# Side-chain requirements of a nanobody against PqqD

The target is coenzyme PQQ synthesis protein D (PqqD) from Terriglobus.

Target sequence: MLKNMAIEIRGDSVIRRAEGWLSAWVGEELVMMSADTGTCISLSPTGGRTWELLETPRQLDSLVDELVHEYGATDDEVRTDVLTFLERLQKEGGITVGESTAA

Starting nanobody: QVQLVESGGGLVQAGGSLRLSCAASGRTSSIYVVGWFRQAPGKEREIVGAIRWSDGSTYYADSVRGRVTISRDYAQNTVYLQMNSLKPEDTAVYYCAAQGGIGIVNYADEEQYVYWGQGTQVTVSS

Co-folded model of the target and the binder:
């Protein structure tokens, strides 16, 4: 099994939308399309909300805090789900992960 | 978290029918898609079909289309897999799985299913 080739996502990691993706809600799913490759990705309702929150770059901790507030689940549950989602989205080229500039 | 428990598996003769159940518990409001998968001995696990929790829209793999029906009982948080005209090649462990409320949606891609049941054995004798 290949190791995860993406940068490890930490609480202070900065999550940002990758360039070249168009998106629109189609019913309750957010559909992303790569202008460069034509790849389409459908996001669940909360996945689509996460994409909306990434209109501006956010640290993972900030993103999790916002979703905990909106979603009504525990921090640990949201963090686990968000990390899994972000790793998959990174693999598809939808986001980039950087280090905190404050460090 | 979400727990999924399959039931209804067993031994059935070829040409017969069987209904599998998948009972969901825990934070069931976080379920977006429920899928049925199966794994025959020595083979990779494969999608059978899926149902979207919110509106009951269904997806079926080509290999089983016309012979299976997936439905949901909203009151009991239960999904069913009705299988008809069973063949020996349908012998497998059948798994219920769910895609959560935050994720990439792809009905056939098992990587998008984050919650999994323990499986129930279906054996079709000739």
């Amino acid at each position: 099994m290949l190791k995860n080739m993406a940068i490890e996502i930490r609480g202070d990691s900065v999550i940002r939308r990758a360039e070249g993706w168009l998106s629109a809600w189609v019913g309750e799913e957010l559909v992303m399309m790569s202008a460069d490759t034509g790849t389409c990705i459908s996001l669940s309702p909360t996945g689509g909300r996460t994409w909306e929150l990434l209109e501006t770059p956010r640290q993972l901790d900030s993103l999790v805090d916002e979703l905990v507030h909106e979603y009504g689940a525990t921090d640990d549950e949201v963090r686990t789900d968000v990390l899994t989602f972000l790793e998959r989205l990174q693999k598809e080229g939808g986001i980039t992960v950087g280090e905190s500039t404050a460090a | 978290q979400v727990q999924l428990v399959e039931s209804g598996g067993g031994l059935v003769q070829a040409g017969g029918s069987l209904r599998l159940s998948c009972a969901a518990s825990g934070r069931t409001s976080s379920i977006y898609v429920v899928g049925w998968f199966r794994q025959a001995p020595g083979k990779e696990r494969e999608i059978v079909g899926a149902i979207r929790w919110s509106d009951g829209s269904t997806y079926y793999a080509d290999s089983v289309r016309g012979r299976v029906t997936i439905s949901r009982d909203y009151a009991q948080n239960t999904v069913y897999l009705q299988m008809n005209s069973l063949k020996p090649e349908d012998t497998a462990v059948y798994y219920c799985a769910a895609q959560g409320g935050i994720g990439i949606v792809n009905y056939a891609d098992e990587e998008q299913y984050v919650y999994w049941g323990q499986g129930t054995q279906v054996t079709v004798s000739s």

Structures and effects on binding alike are computed, not measured, and reflect how a structure prediction model judges each interface.

## CDR3 and its neighbouring loops

The first design combines R27S, Y32F, G101F and I102N (numbering is sequential along each chain). In the starting nanobody, Arg27 grazes the target's Ala73 and Glu77, while Tyr32 rests against its Glu28, Glu29, Ser44 and Pro45 and hydrogen-bonds to Glu29. The Gly101 backbone bonds to target Ser44 and Thr46, and Ile102 lies against target Thr46, Asp81, Val82 and Phe85. Predicted affinity is far lower, and the starting sequence remains the incumbent. No reliable binding mode emerges. A polar asparagine may suit the partly hydrophobic site of Ile102 poorly, but the four changes cannot be separated.

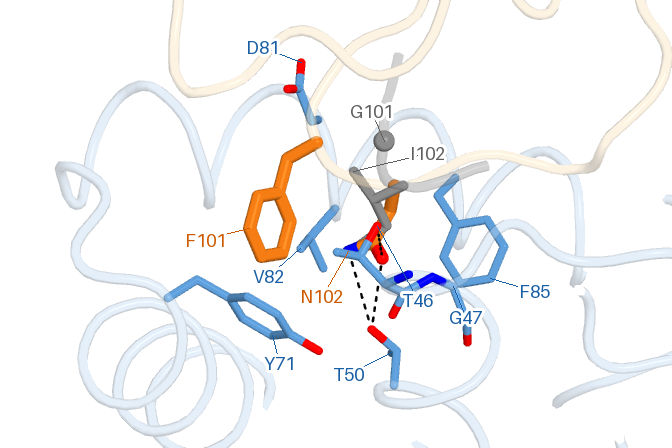
I102N and G101F near target Thr46, Tyr71, Asp81 and Phe85, with old side chains in gray, new ones in orange and target residues in blue. The close-ups each come from a single predicted structure, whose polar contacts are dashed; the description keeps to bonds found in a majority of the models.

The next design makes one change, G103F, at a CDR3 glycine whose backbone hydrogen-bonds to target Ser44. It is predicted to impair binding severely, and the nanobody cannot be placed with confidence. A backbone held so close to the target probably leaves little room for a ring.

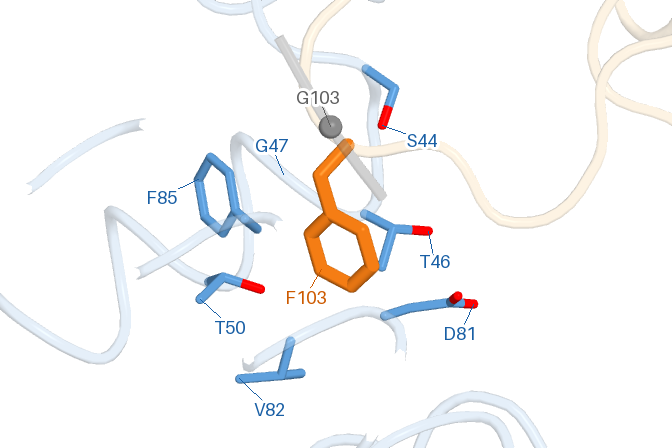
G103F beside target Ser44, Thr46, Asp81 and Phe85.

G103S, I104L and V105P alter consecutive CDR3 residues. Gly103 bonds to target Ser44, and Ile104 sits among target Ile41, Phe85, Arg88 and Leu89. Val105 touches the target's Glu29 and Ser42 through Ser44, pairing its backbone with that of Ser42. Predicted affinity falls steeply. The pose is uncertain, but proline has no amide hydrogen and could disrupt pairing with the target strand, whatever the other changes contribute.

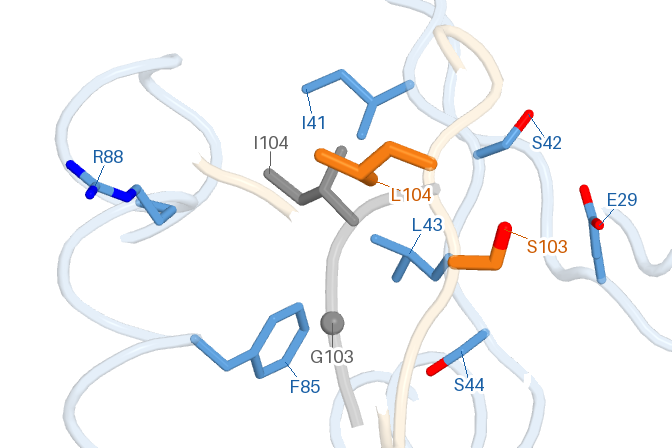
I104L and G103S, laid onto the earlier design's pose, near target Ile41, Ser44 and Phe85.

I104V shortens the side chain that reaches target Ile41, Phe85, Arg88 and Leu89. The result is a much lower predicted affinity. Valine keeps the other contacts but no longer reaches Leu89, which suggests that this hydrophobic site between strand and helix must be filled to its full depth.

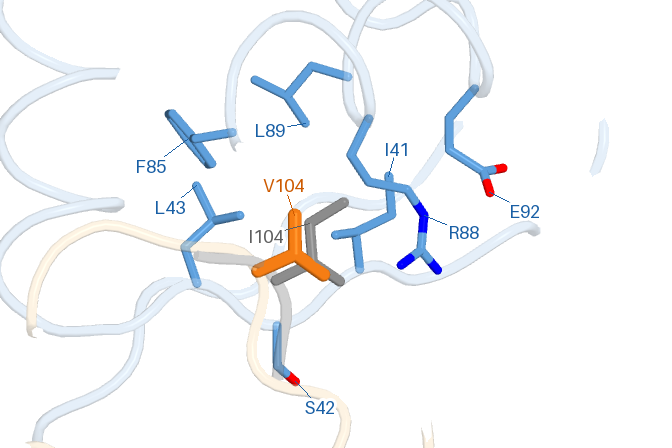
I104V among target Ile41, Phe85, Arg88 and Leu89.

R27G and Y32M in CDR1 are combined with I104L. Arg27 lies lightly against target Glu77, Tyr32 bonds to target Glu29, and Ile104 occupies the hydrophobic site just described. Binding is predicted to be far weaker, with no dependable pose to explain why. Loss of the tyrosine's ring and hydroxyl may contribute, as may leucine's different branching.

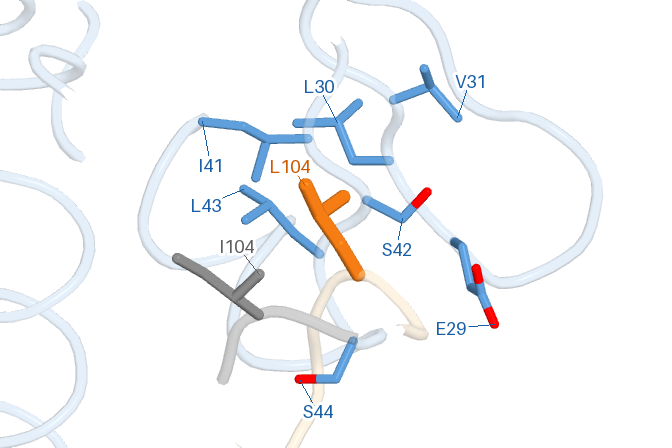
I104L, superimposed on the earlier design's pose, with target Val31, Ile41 and Leu43.

Another design carries Y32R, I102S and E111A. These replace the tyrosine beside target Glu28 and Glu29, the isoleucine against target Val82 and Phe85, and a CDR3 glutamate that forms a salt bridge with target Lys91. Together they are predicted to impair binding greatly. The complex is too uncertain to read, although giving up both nonpolar packing and a charge pair is a plausible cause.

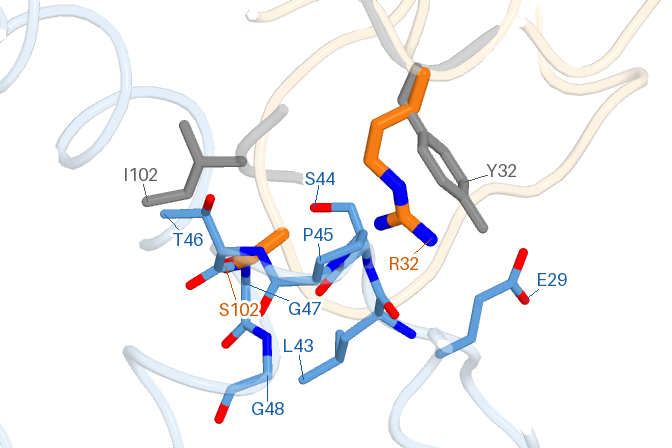
I102S and Y32R, placed on the earlier design's pose, near target Glu29, Ser44, Pro45 and Thr46.

R52A, G101H and V105Y follow. Arg52 in CDR2 forms a salt bridge with target Glu29, Gly101 bonds to target Ser44 and Thr46, and Val105 lies along the target strand at Ser42. Predicted affinity is far below the incumbent's, and no trustworthy pose results. Alanine cannot keep the salt bridge and tyrosine may be too bulky for the strand, but neither effect is isolated.

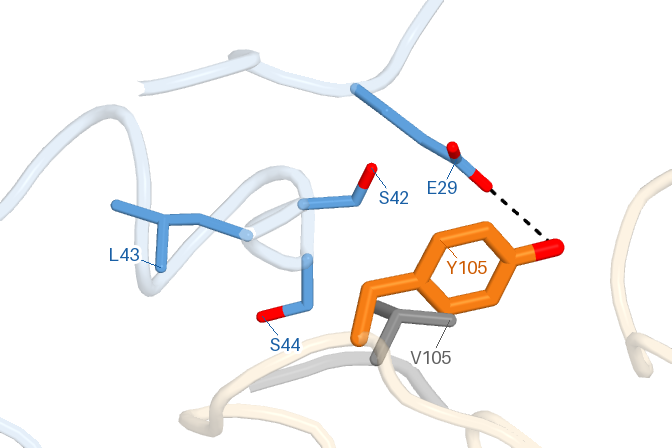
V105Y beside target Glu29, Ser42, Leu43 and Ser44.

## The Ser44 loop and the Asp81 helix of the target

G101R adds a long, positive side chain where the binder meets target Ser44 and Thr46 through backbone alone. The change is predicted to improve binding, and this design becomes the incumbent. Arg101 keeps the backbone bond to Ser44 and loses the one to Thr46, while the binder's Arg27 gains a salt bridge with target Asp81. Arg101 forms no salt bridge itself, so the benefit may be indirect, arising from loop position or from added positive charge near an acidic helix.

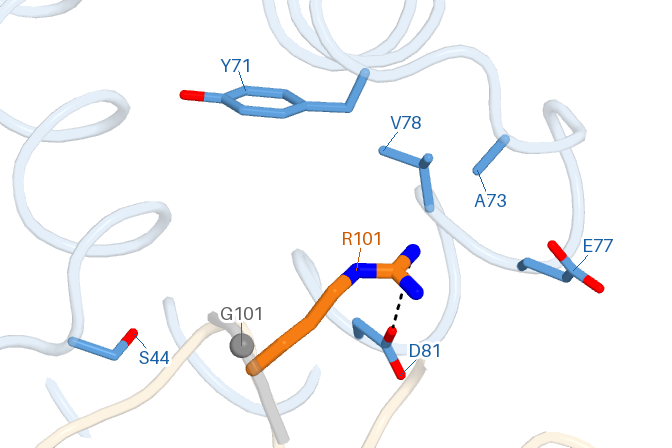
G101R near target Ser44, Tyr71, Glu77 and Asp81.

On this background, G103K puts a positive side chain on the other glycine bonded to target Ser44. Predicted affinity drops sharply. Lys103 keeps the backbone bonds and forms a salt bridge with target Asp81, and the binder's Asp109 gains one with target Arg88. However, Arg27 loses its bridge to Asp81, and Tyr32 no longer rests against target Glu28 and Glu29. Accommodating lysine appears to cost CDR1 more than the new contacts return.

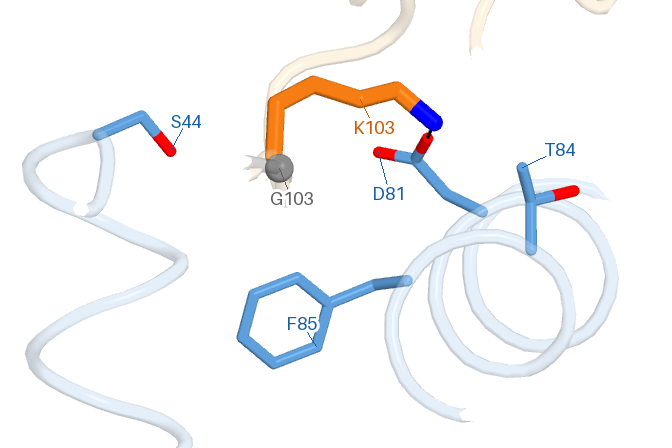
G103K with target Ser44, Asp81, Thr84 and Phe85.

S30N, I102F and Q112Y are tried together. Ser30 in CDR1 only brushes target Asp81, Ile102 contacts target Thr46, Asp81 and Phe85, and Gln112 in CDR3 just reaches target Arg88. Predicted affinity is higher, and all three changes join Arg101 in the incumbent. Phe102 lies against target Thr46, Leu67, Asp81 and Val82, Tyr112 settles against Arg88, and the Arg101 backbone gains a bond to Thr46. Asn30 remains marginal, so the aromatic packing is the likelier source of the gain, though no single change can be credited.

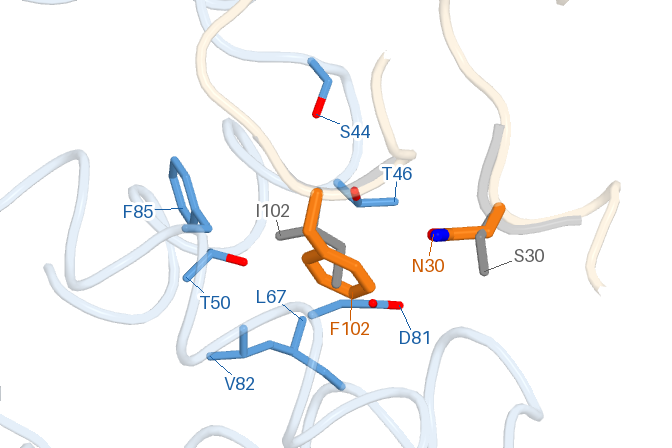
I102F and S30N near target Thr46, Leu67, Asp81 and Val82.

## The acidic patches and the CDR3 core

The next design contains R27K, S54A, R101K and E111D. In the incumbent, Arg27 pairs with target Glu77 and Asp81, and Ser54 in CDR2 hydrogen-bonds to target Glu28. Arg101 bonds to target Ser44 and Thr46 and leans on the latter, while the Glu111 backbone bonds to target Arg88. The set is predicted to impair binding and is not kept. Lys101 and Asp111 preserve the backbone bonds, but Lys27 reaches only Glu77, and Glu28 loses its polar links to the binder's positions 32, 52 and 54. A thinner network around these acidic residues is a likely explanation.

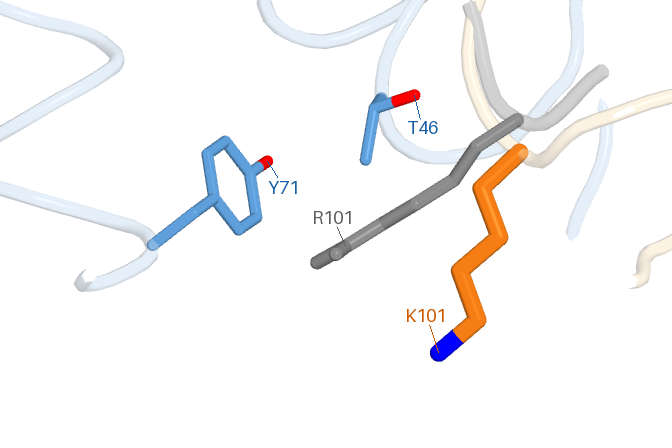
R101K beside target Thr46 and Tyr71.

R52F, R101K and I104L replace the arginine bridging target Glu28 and Glu29, the arginine against target Thr46, and the isoleucine between target Ile41 and Phe85. Predicted affinity is much lower. Phe52 scarcely reaches Glu29, and the binder's Tyr32 and Tyr107 lose hydrogen bonds to Glu28 and Glu29, respectively. Lys101 keeps its backbone bonds, and Leu104 retains isoleucine's contacts while adding target Leu43. The lost polar interactions are the most visible cost, although leucine's shape may also matter.

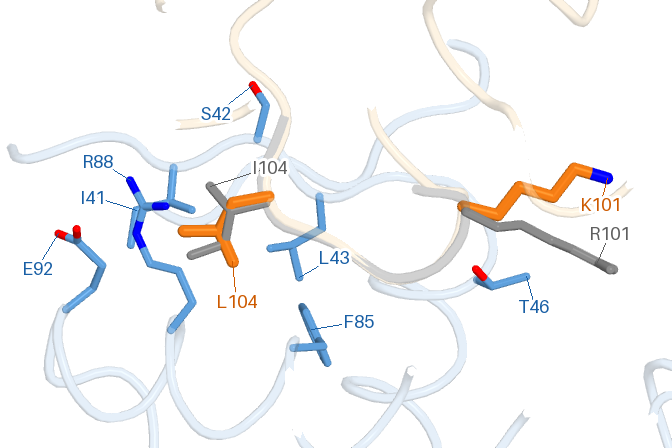
I104L and R101K with target Ile41, Leu43, Thr46 and Phe85.

R27T, S54T, F102V and G103F span all three loops. Arg27 pairs with target Glu77 and Asp81, Ser54 bonds to target Glu28, Phe102 fills the site by target Thr46 and Val82, and Gly103 bonds to target Ser44. A large loss of binding is predicted. Phe103 takes over much of the site vacated by Phe102, and Thr54 keeps the bond to Glu28. Arg101 trades its backbone bonds for a salt bridge with Asp81, while Thr27 makes no lasting contact. Filling the site from position 103 seems to displace the loop, and the loss of Arg27 may add to the cost.

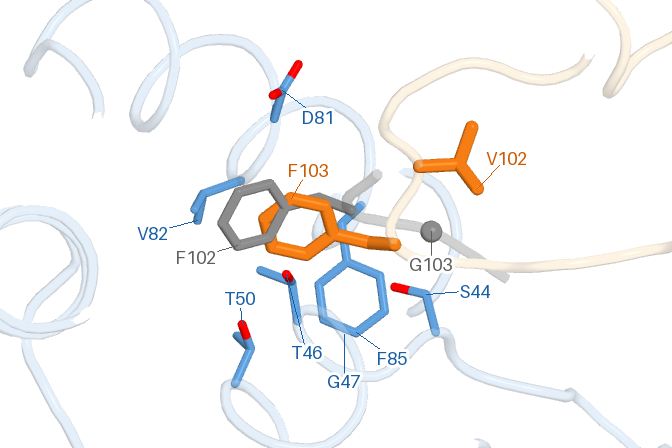
G103F and F102V among target Ser44, Thr46, Thr50, Val82 and Phe85.

## The Arg88 helix and the Ser42 strand of the target

W53L, F102I, D109N and Y112E come next. Trp53 in CDR2 and Asp109 in CDR3 have no stable target contact, Phe102 touches target Thr46, Leu67, Asp81 and Val82, and Tyr112 rests on target Arg88. Predicted affinity rises, and the design becomes the incumbent with all four changes. Glu112 keeps the packing against Arg88 and adds a salt bridge, despite lying near the like-charged target Glu92. Ile102 returns to Thr46, Asp81 and Phe85, Asn109 grazes Arg88, and Leu53 has no steady partner. The new charge pair may account for the gain, but it is not tested alone.

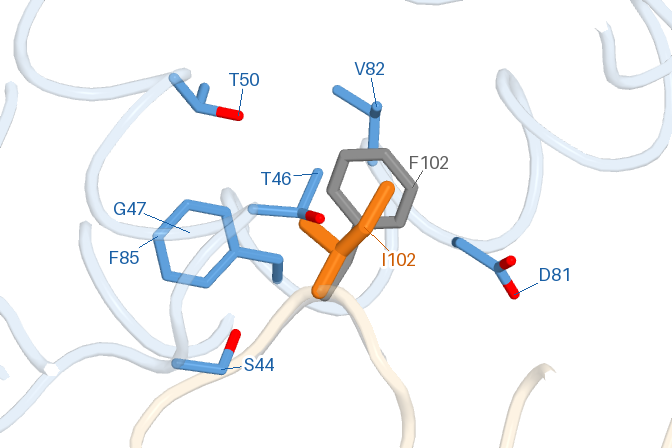
F102I near target Thr46, Asp81, Val82 and Phe85.

V105L lengthens the side chain lying against the target's Glu29 and Ser42 through Ser44. This is predicted to impair binding heavily. The contacts do not explain the result, since Leu105 keeps all of them, including the backbone bond to Ser42. One possibility is that β-branched valine better supports the extended backbone needed for strand pairing.

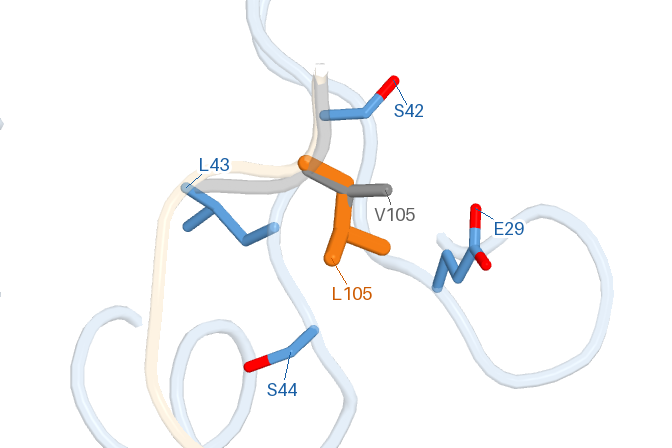
V105L against target Glu29, Ser42, Leu43 and Ser44.

G103F is now made in the current incumbent, where the glycine still bonds to target Ser44. Predicted affinity is far lower. Phe103 preserves those bonds but packs only against Ser44, while Arg27 loses its packing with target Glu77 and Tyr32 parts from target Glu28. As with lysine, a side chain here appears to loosen the contacts of CDR1.

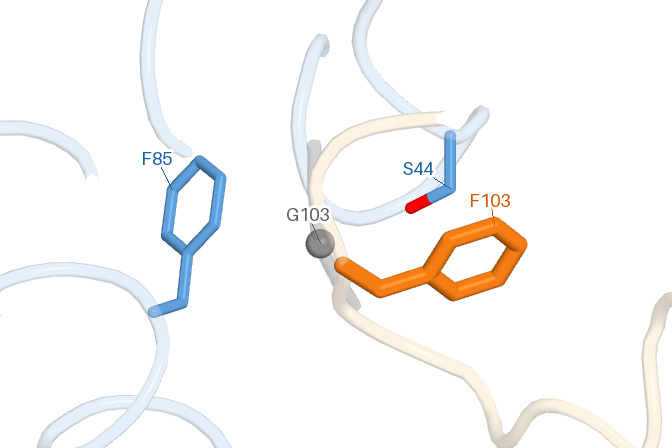
G103F beside target Ser44 and Phe85.

S54V, G103R, I104L and V105I alter the serine bonded to target Glu28 and the CDR3 segment that meets target Ser42, Ser44 and the site between Ile41 and Phe85. Predicted binding is much weaker, and the incumbent stands. No reliable pose is available. Replacing Gly103 fits the earlier losses, although the other changes could each contribute.

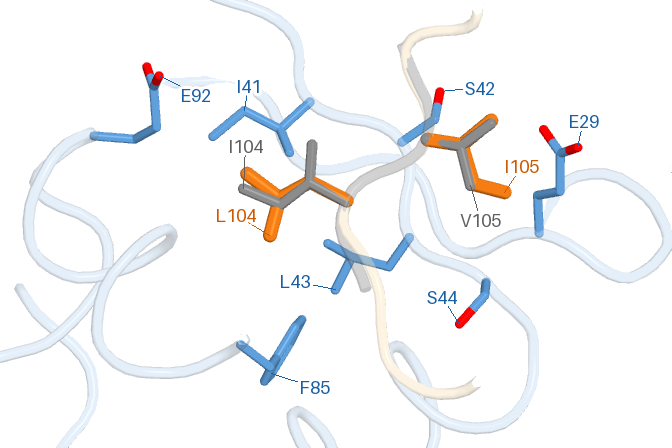
I104L and V105I near target Glu29, Ile41, Ser42 and Phe85.

## The interface as a whole

The best design carries S30N, W53L, G101R, D109N and Q112E, with position 102 restored to isoleucine. Its predicted affinity is far higher than that of the starting nanobody, and its interface is modelled with confidence.

Final sequence: QVQLVESGGGLVQAGGSLRLSCAASGRTSNIYVVGWFRQAPGKEREIVGAIRLSDGSTYYADSVRGRVTISRDYAQNTVYLQMNSLKPEDTAVYYCAAQGRIGIVNYANEEEYVYWGQGTQVTVSS

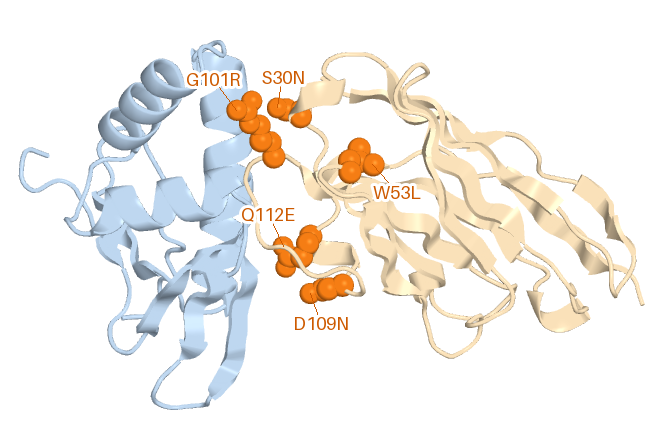
The final complex, with the target in pale blue, the binder in pale orange and side chains that differ from the start as orange spheres.

The predictions favor a closely fitted CDR3 core of Gly103, Ile104 and Val105, whose backbone pairs with target Ser42 and Ser44 while the isoleucine reaches Leu89. Binder position 102 accepts a sizeable hydrophobic residue, either isoleucine or phenylalanine.

Around this core, they favor complementary charge and hydrogen bonding. The binder's Arg27 and Arg101 suit the acidic helix bearing target Glu77 and Asp81. Its Tyr32, Arg52 and Ser54 engage target Glu28 and Glu29, and its Glu111 and Glu112 meet the basic patch of target Arg88 and Lys91.

The changes to avoid are a side chain at binder position 103, valine at 104 and leucine at 105. Leucine at 104, polar residues at 102 and removal of the partners of target Glu28 and Glu29 are also disfavored, though only on the evidence of combined changes. Even conservative changes in the core can carry a large predicted cost, and the predicted gains come from the positions around it.